The starting design was a 79-residue minibinder with four helices and an extended N-terminal tail, set against a bacterial DUF192 domain-containing protein. Nothing was measured experimentally: all structures and binding effects here are computational predictions.

Target sequence: MTRLRFLVAALGILLGGCTTLHAEPTYQHGTVTLPSGTAISVEIADTPAKRTLGLGKRDGLRSGWGMLFVFKNTGRHPFWMKDMRFTIDILWLRNRRIVHISRNVPPPASGEKPVTLDPPVSANLVLELAAGQAEALGLETGQSLRYQF

Starting design: QMPIGDMDAPQFSEILRSLLQDVSPGDAAEIRRVMIDALEKYINNSDDEALVAIMKRFLDALKTGSDEEILDARALIMQ

A model of the two together, with the target as the first chain:
């Protein structure tokens, strides 16, 4: 058995559908308040399991809602856009400050390869909104947000 | 949308299958390139030291493997 064949088998041996979720994780809710005073409701993704599910396999976001990804460490947190079904706006934040905005990020078409998002910024929070909401809410890099959760 | 560094091994294997599905099954050079790129992204973004060590060994094997070994590995991943 070649070294490569062994490593592939080791990587994949436990995969007979074990990673398929049979129950949704429970997301706690929070609030993000903009500089304008407008509040957004958010689902909180603060564990690896919650973050890897994210908004995947959903058909959209409720009006006035987003998802806030919370990481323990500040760093680059690239994403693969697997299992997304709708277009989103993504804000990378370092603490309270918006450091990058990716607007109108489309889902991959059915059967297409996952798209990589890796903006050249360090962040410890990522806020996902429905497409167009960053513009509609006047969100720009350099602004500070507040969170309650 | 999956933060690359949060994946476990089963989730990473699903990403590899998705990345390889449109690559010709006989194109060892492209298969090697796609797998190396995905592994480097994972290694550079994960805090899981034990899994990173395993993925570094996988990366080494991909870089040094023959075309025949690469095609065999692809077949195992895609089964």
């Amino acid at each position: 058995m070649t070294r490569l064949r062994f490593l592939v088998a080791a990587l994949g041996i436990l995969l007979g559908g074990c990673t398929t979720l049979h129950a949704e994780p429970t997301y706690q809710h929070g609030t993000v308040t903009l500089p304008s005073g407008t509040a957004i409701s958010v689902e909180i993704a603060d564990t690896p399991a919650k973050r890897t599910l994210g908004l995947g396999k959903r058909d959209g976001l409720r009006s006035g809602w987003g998802m806030l990804f919370v990481f323990k460490n500040t760093g680059r947190h690239p994403f693969w856009m697997k299992d997304m079904r709708f277009t989103i706006d993504i804000l990378w934040l370092r603490n309270r400050r918006i450091v990058h905005i990716s607007r109108n990020v489309p889902p991959p078409a059915s059967g297409e390869k996952p798209v990589t998002l890796d903006p050249p910024v360090s962040a410890n929070l990522v806020l996902e909104l429905a497409a167009g909401q960053a513009e509609a809410l006047g969100l720009e890099t350099g602004q500070s947000l507040r969170y309650q959760f | 949308q999956m933060p690359i560094g949060d994946m476990d091994a089963p989730q990473f294997s699903e990403i590899l299958r998705s990345l390889l599905q449109d690559v010709s099954p006989g194109d060892a050079a492209e298969i090697r390139r796609v797998m190396i790129d995905a592994l480097e992204k994972y290694i550079n973004n994960s805090d899981d030291e034990a899994l990173v060590a395993i993925m570094k060994r996988f990366l080494d094997a991909l870089k040094t493997g023959s075309d025949e070994e690469i095609l065999d590995a692809r077949a195992l991943i895609m089964q």

The binder sat across two regions of the target. Its tail, from Q1 to M7, made backbone hydrogen bonds with target P78, W80 and K82, and a salt bridge from D6 to target R51. Nearby, binder F12, I15 and A38 gathered around target W80. In the other region, binder helices 3 and 4 lay against the target's hydrophobic N-terminal helix, with binder F58 among target L4, L7, V8 and L11.

Each variant carried one substitution and was compared with the parent sequence, meaning the best design up to that point.

## Variant 1: K41Q

Against the target, K41Q made for an essentially unchanged binder in the prediction, and it was not kept. The lysine, on helix 2, had rested against target T116, whereas the glutamine leaned on target W80. This lysine had no salt bridge to lose, so the exchange probably traded one modest contact for another.

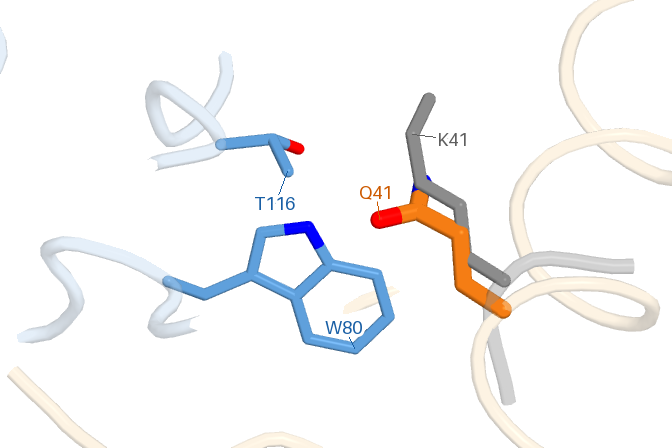
K41Q with target W80 and T116, showing the old side chain in gray, the new one in orange and target residues in blue. These views use one predicted model apiece and draw its polar contacts as dashes; the discussion ignores those that don't recur across predictions.

## Variant 2: M2S

The predicted affinity of M2S came out about even with the parent sequence, which stayed in place. Serine gave up methionine's contact with target K82 but added a hydrogen bond to the backbone of target T52. The main-chain bond to target W80 survived, suggesting that this tail position worked largely through its backbone.

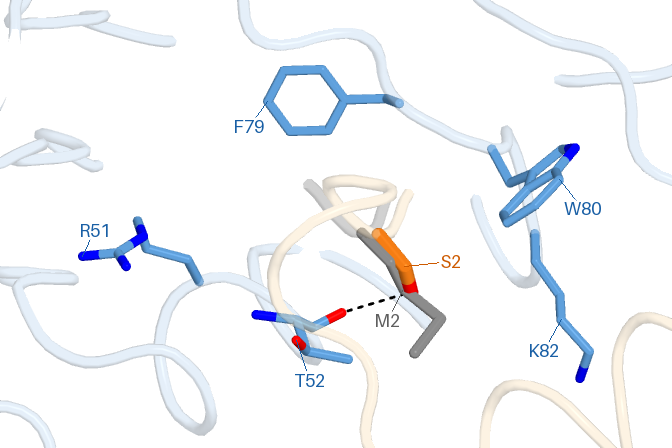
M2S with target R51, T52, F79, W80 and K82.

## Variant 3: Q1V

The modelled grip of Q1V neither tightened nor loosened appreciably, so glutamine stayed. At the tip of the tail, valine still touched target F69, F79, M81 and E128, but the hydrogen bonds to the backbone of target L55 and K82 disappeared. Nonpolar contact may have compensated for them.

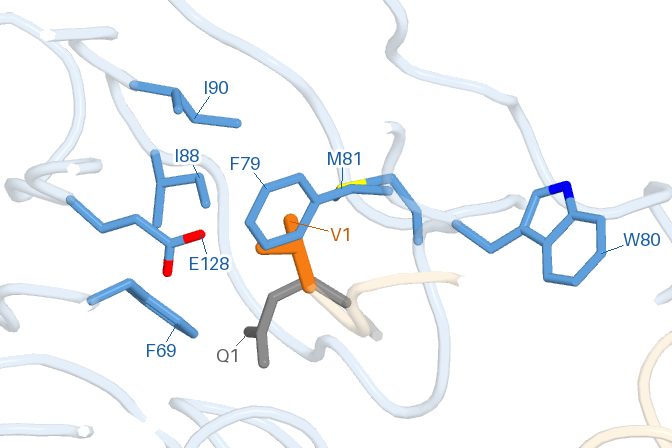
Q1V with target F69, F79, W80, M81, I88, I90 and E128.

## Variant 4: R57E

R57E was predicted to bind far more tightly than the parent sequence, and it was carried forward. The arginine, on helix 3, had only grazed target L7. Glutamate settled against that leucine and formed a salt bridge with target R3. The likely explanation is charge complementarity: a positive side chain near the target's basic N-terminal end gave way to a negative one. Elsewhere, binder E14 and S18 came into contact with target W80.

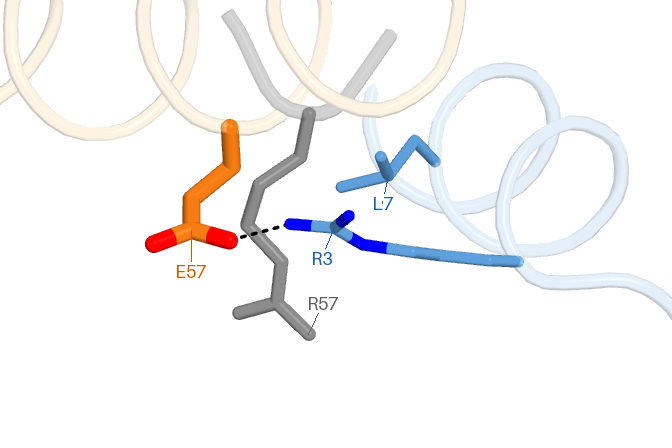
R57E with target R3 and L7.

## Variant 5: Q1G

For Q1G, the predicted outcome was a loss of affinity, and the substitution was set aside. In the parent sequence, glutamine lay against target F79, M81 and M84, and the residue hydrogen-bonded to target L55, G56, K82 and E128. Glycine, having no side chain, made only a backbone hydrogen bond to target E128. Binder S18 and D22 also left target W80 and K113, respectively, so the cost in this background may not have been purely local.

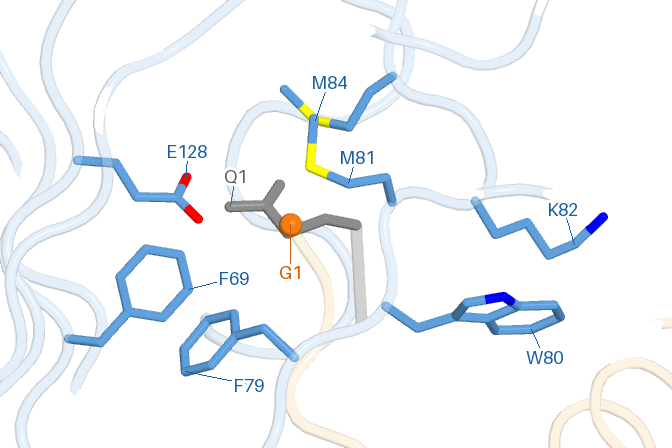
Q1G with target F69, F79, W80, M81, K82, M84 and E128.

## Variant 6: Q1M

Q1M made for a far worse predicted binder and was dropped. Methionine reached toward the hydrophobic target residues I88, I90 and L117, but made none of glutamine's hydrogen bonds. Valine had shed hydrogen bonds harmlessly in the earlier parent sequence, so their loss seems an incomplete explanation. The longer nonpolar chain may have shifted the binder, as E14 and S18 both lost contact with target W80.

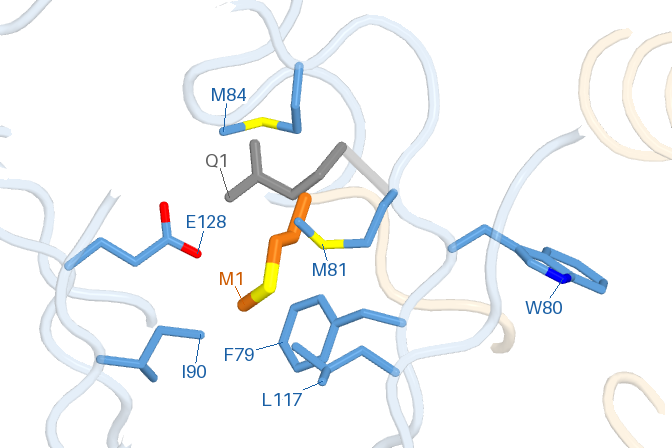
Q1M with target F79, W80, M81, M84, I90, L117 and E128.

## Variant 7: F58Y

The computed affinity of F58Y came out far behind the parent sequence, so phenylalanine stayed. On helix 3, it had nestled among target L4, L7 and V8. Tyrosine kept target L4 and V8 but touched L11 in place of L7. Its hydroxyl found no hydrogen-bond partner on the target, and pressing a polar group against this greasy surface was probably costly.

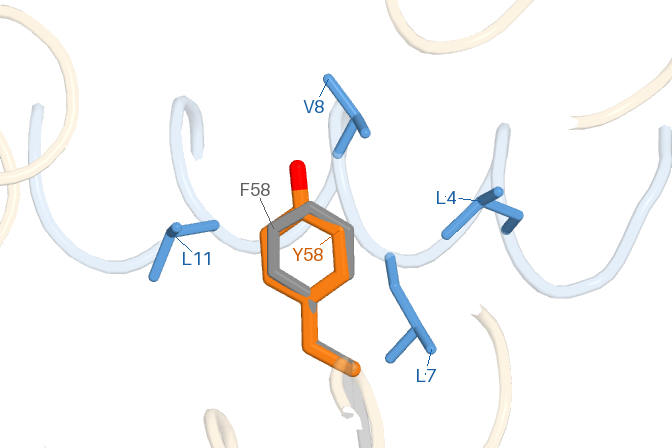
F58Y with target L4, L7, V8 and L11, with the old binder superimposed on the new pose.

## Variant 8: I15Y

The predicted grip on the target tightened with I15Y, which joined R57E in the parent sequence. Isoleucine, on helix 1, had touched only target W80. Tyrosine preserved that contact and added a hydrogen bond to target T116. The contrast with position 58 is useful: here the target offered both a ring to lie against and a polar partner, which plausibly explains why tyrosine suited the site.

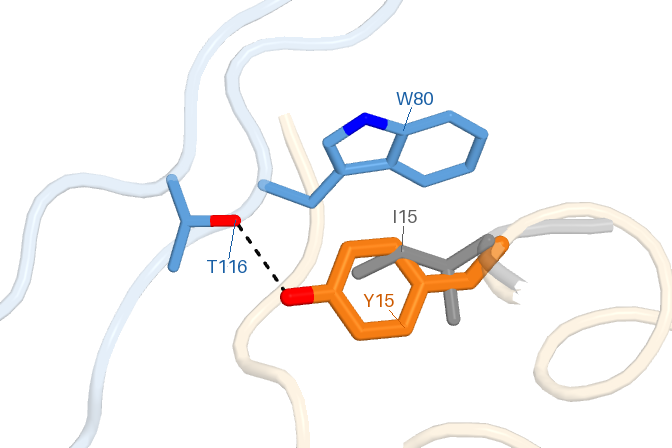
I15Y with target W80 and T116.

## Variant 9: I54F

I54F was expected to bind about as well as the parent sequence and was not adopted. Isoleucine, on helix 3, had scarcely reached target L7, while phenylalanine covered target L7, A10 and L11. However, binder F58 lost its contact with target L11, so the new ring may have merely redistributed the packing.

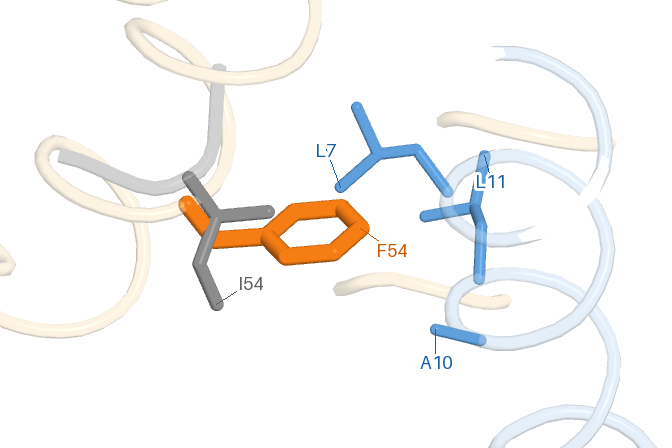
I54F with target L7, A10 and L11.

## Variant 10: S46F

The prediction for S46F was a loss of affinity, and serine was retained. This loop residue had brushed target N73, whereas phenylalanine found no lasting contact. Neighbouring interactions shifted both ways: binder N45 lost a hydrogen bond to target H77, while binder D47 gained a salt bridge with target K72. These contacts do not clearly explain the result.

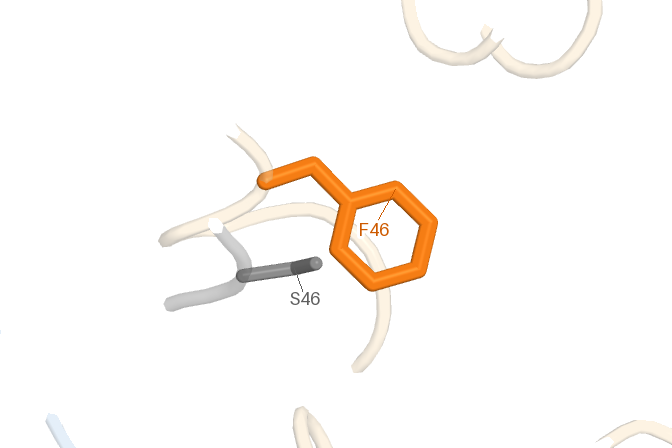
S46F, with no target residue near enough to be drawn.

## Variant 11: D8S

D8S made for a binder of much the same predicted strength, leaving the parent sequence as it was. Neither aspartate nor serine engaged the target consistently from this position just before helix 1, so the charge there appeared dispensable.

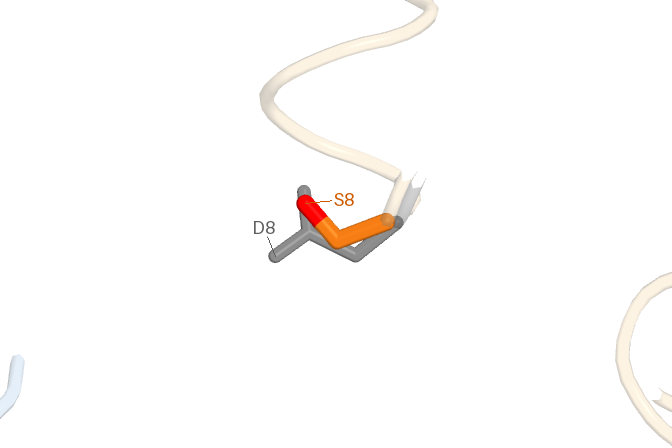
D8S, with no target residue close enough to appear.

## Variant 12: K41H

Set against the parent sequence, K41H came out behind in predicted affinity and was discarded. By now the lysine touched target P78 and T116 and formed a salt bridge with target D118. Histidine, shorter and mostly uncharged, kept P78, lost T116 and offered D118 only a hydrogen bond. Losing the ion pair probably mattered, which also fits the neutral result for K41Q, tested when that pair was absent.

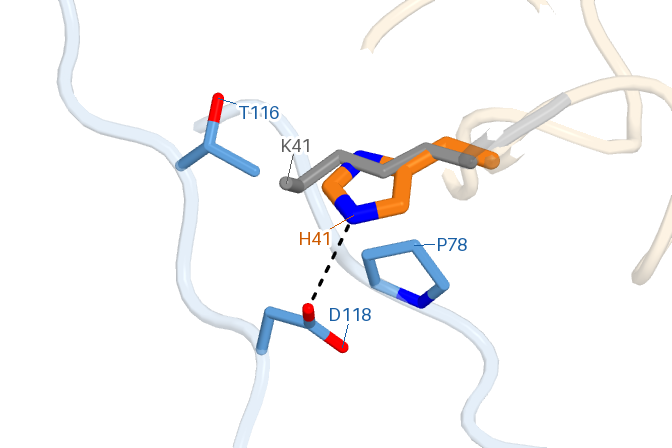
K41H with target P78, T116 and D118.

## Variant 13: I70A

With I70A, the modelled grip stayed about the same, and the substitution was not kept. Isoleucine and alanine alike made only glancing contact with target L4, so trimming this helix 4 side chain presumably removed little from the interface.

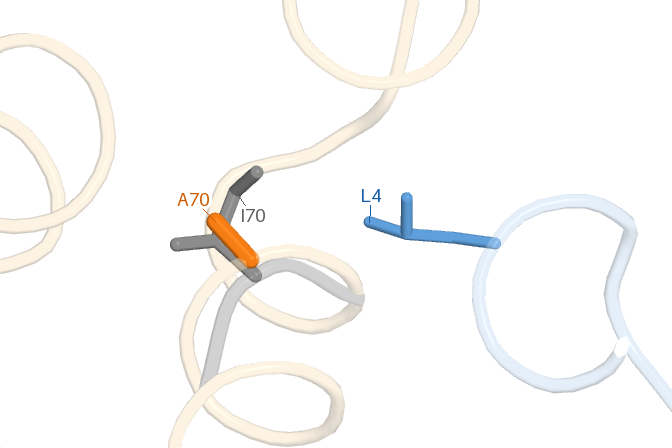
I70A with target L4.

## Variant 14: D60W

D60W was predicted to bind about as tightly as the parent sequence, which was retained. Aspartate, on helix 3, had formed a salt bridge with target R3, which tryptophan hardly reached. Binder E57 still paired with that arginine, perhaps making a second acidic partner redundant.

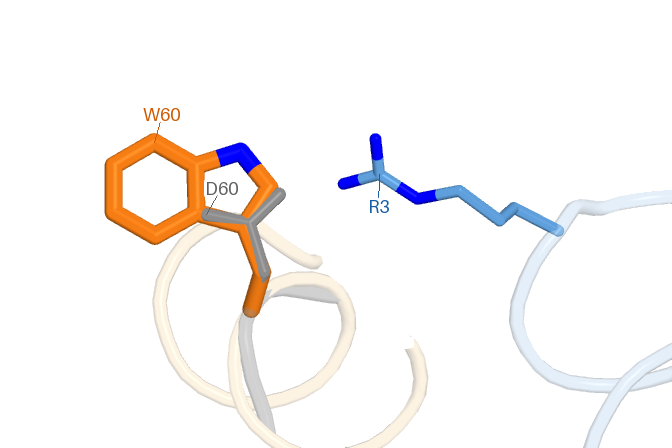
D60W with target R3.

## Variant 15: D72W

For D72W, the computed outcome was no real change in affinity, so aspartate stayed. The salt bridge from helix 4 to target R5 was lost, but tryptophan still lay against the arginine. Aromatic rings can interact favourably with arginine, which may have offset the loss.

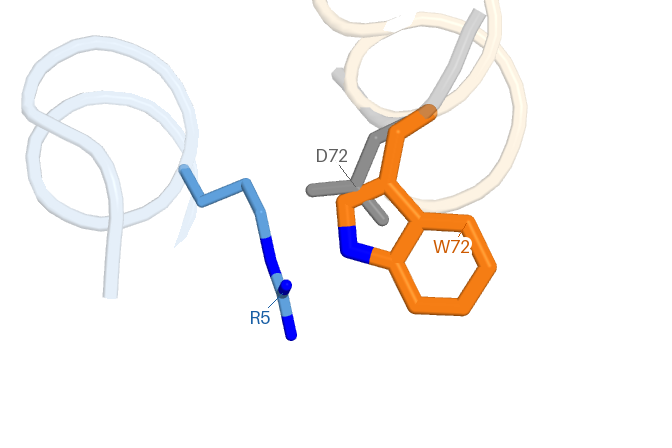
D72W with target R5.

## Variant 16: D6W

D6W made for a far worse binder in the prediction and was rejected. The tail's aspartate had sat against target P48 and formed a salt bridge with target R51. Tryptophan touched target R51, F69 and F71 without replacing that ion pair, and binder P3 lost contact with target R51 and T52. The bulky ring probably disturbed the seating of the tail as well as removing a useful charge.

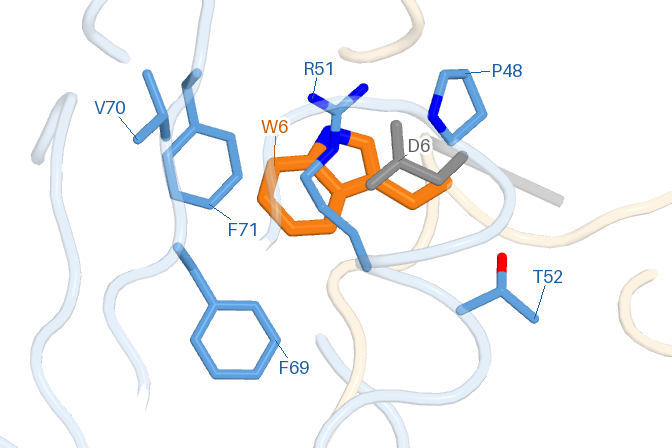
D6W with target P48, R51, T52, F69, V70 and F71.

## Variant 17: L62V

The predicted affinity of L62V came out roughly level with the parent sequence, and leucine remained. The shorter valine, on helix 3, largely withdrew from target L4. Binder F58, A61 and A73 still surrounded that leucine, which may explain the tolerance.

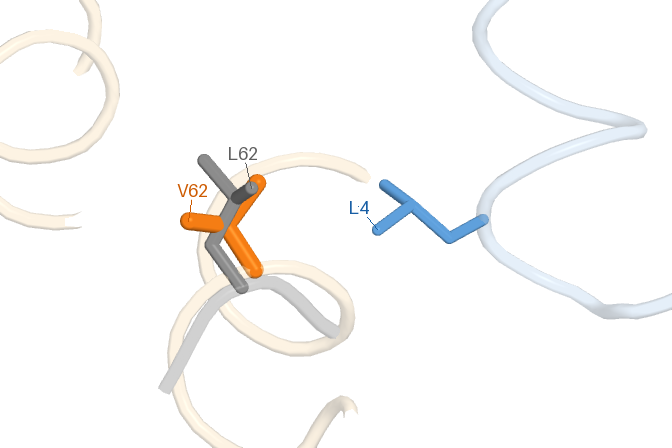
L62V with target L4.

## Variant 18: Q1G with Y15 present

The predicted grip tightened when Q1G was made in the parent sequence carrying I15Y, and the substitution was kept. As before, glycine gave up glutamine's packing against target F79, M81 and M84, leaving only a backbone hydrogen bond to target E128. The local contacts therefore do not explain the reversal from variant 5.

This time, binder S18 and D22 held on to target W80 and K113, while binder A9 and P10 gained contacts with target L14 and L15. The two parent sequences differed only at position 15, so Y15 may have steadied helix 1 enough for a smaller tail tip to be useful.

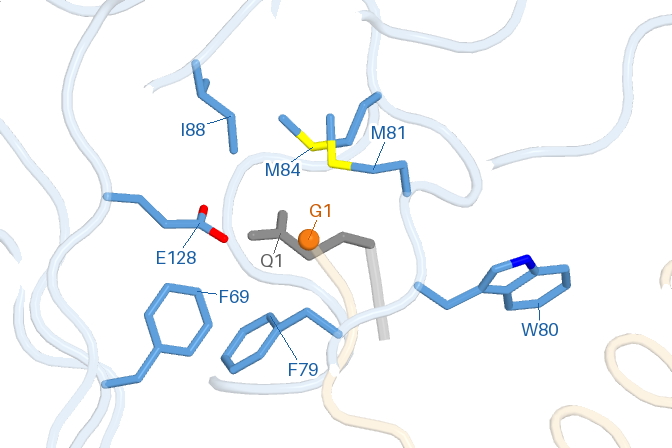
Q1G with target F69, F79, W80, M81, M84, I88 and E128.

## What the target wants

The best design combined Q1G+I15Y+R57E. It was predicted to bind far better than the starting design, and its interface was modelled with confidence.

Final design: GMPIGDMDAPQFSEYLRSLLQDVSPGDAAEIRRVMIDALEKYINNSDDEALVAIMKEFLDALKTGSDEEILDARALIMQ

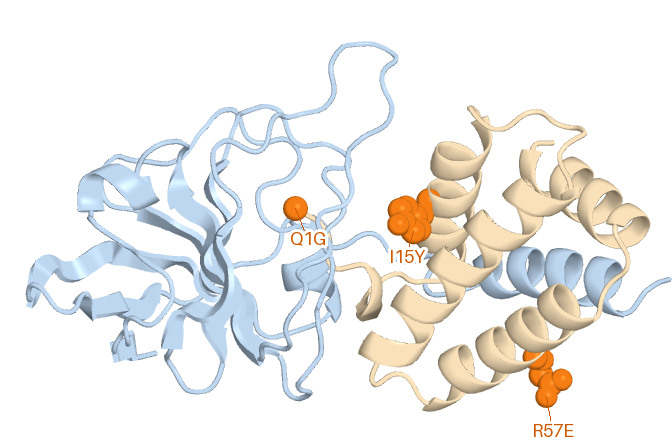
The whole final complex, with the target in pale blue, the binder in pale orange and the side chains that differ from the start as orange spheres.

Along the target's N-terminal helix, the predictions favoured an acidic residue at binder position 57, facing target R3, and phenylalanine at 58, where an added hydroxyl was heavily penalised. Binder positions 54, 60, 62, 70 and 72 each tolerated the substitution tried.

Around target W80, they favoured a tail paired through its backbone, aspartate at binder position 6 for target R51, tyrosine at 15 for target W80 and T116, and lysine at 41 for target D118. They argued against tryptophan at binder position 6, histidine at 41, phenylalanine at 46 and methionine at 1. Glycine at position 1 was favoured only alongside Y15, so that choice needs to be judged in the sequence that will carry it.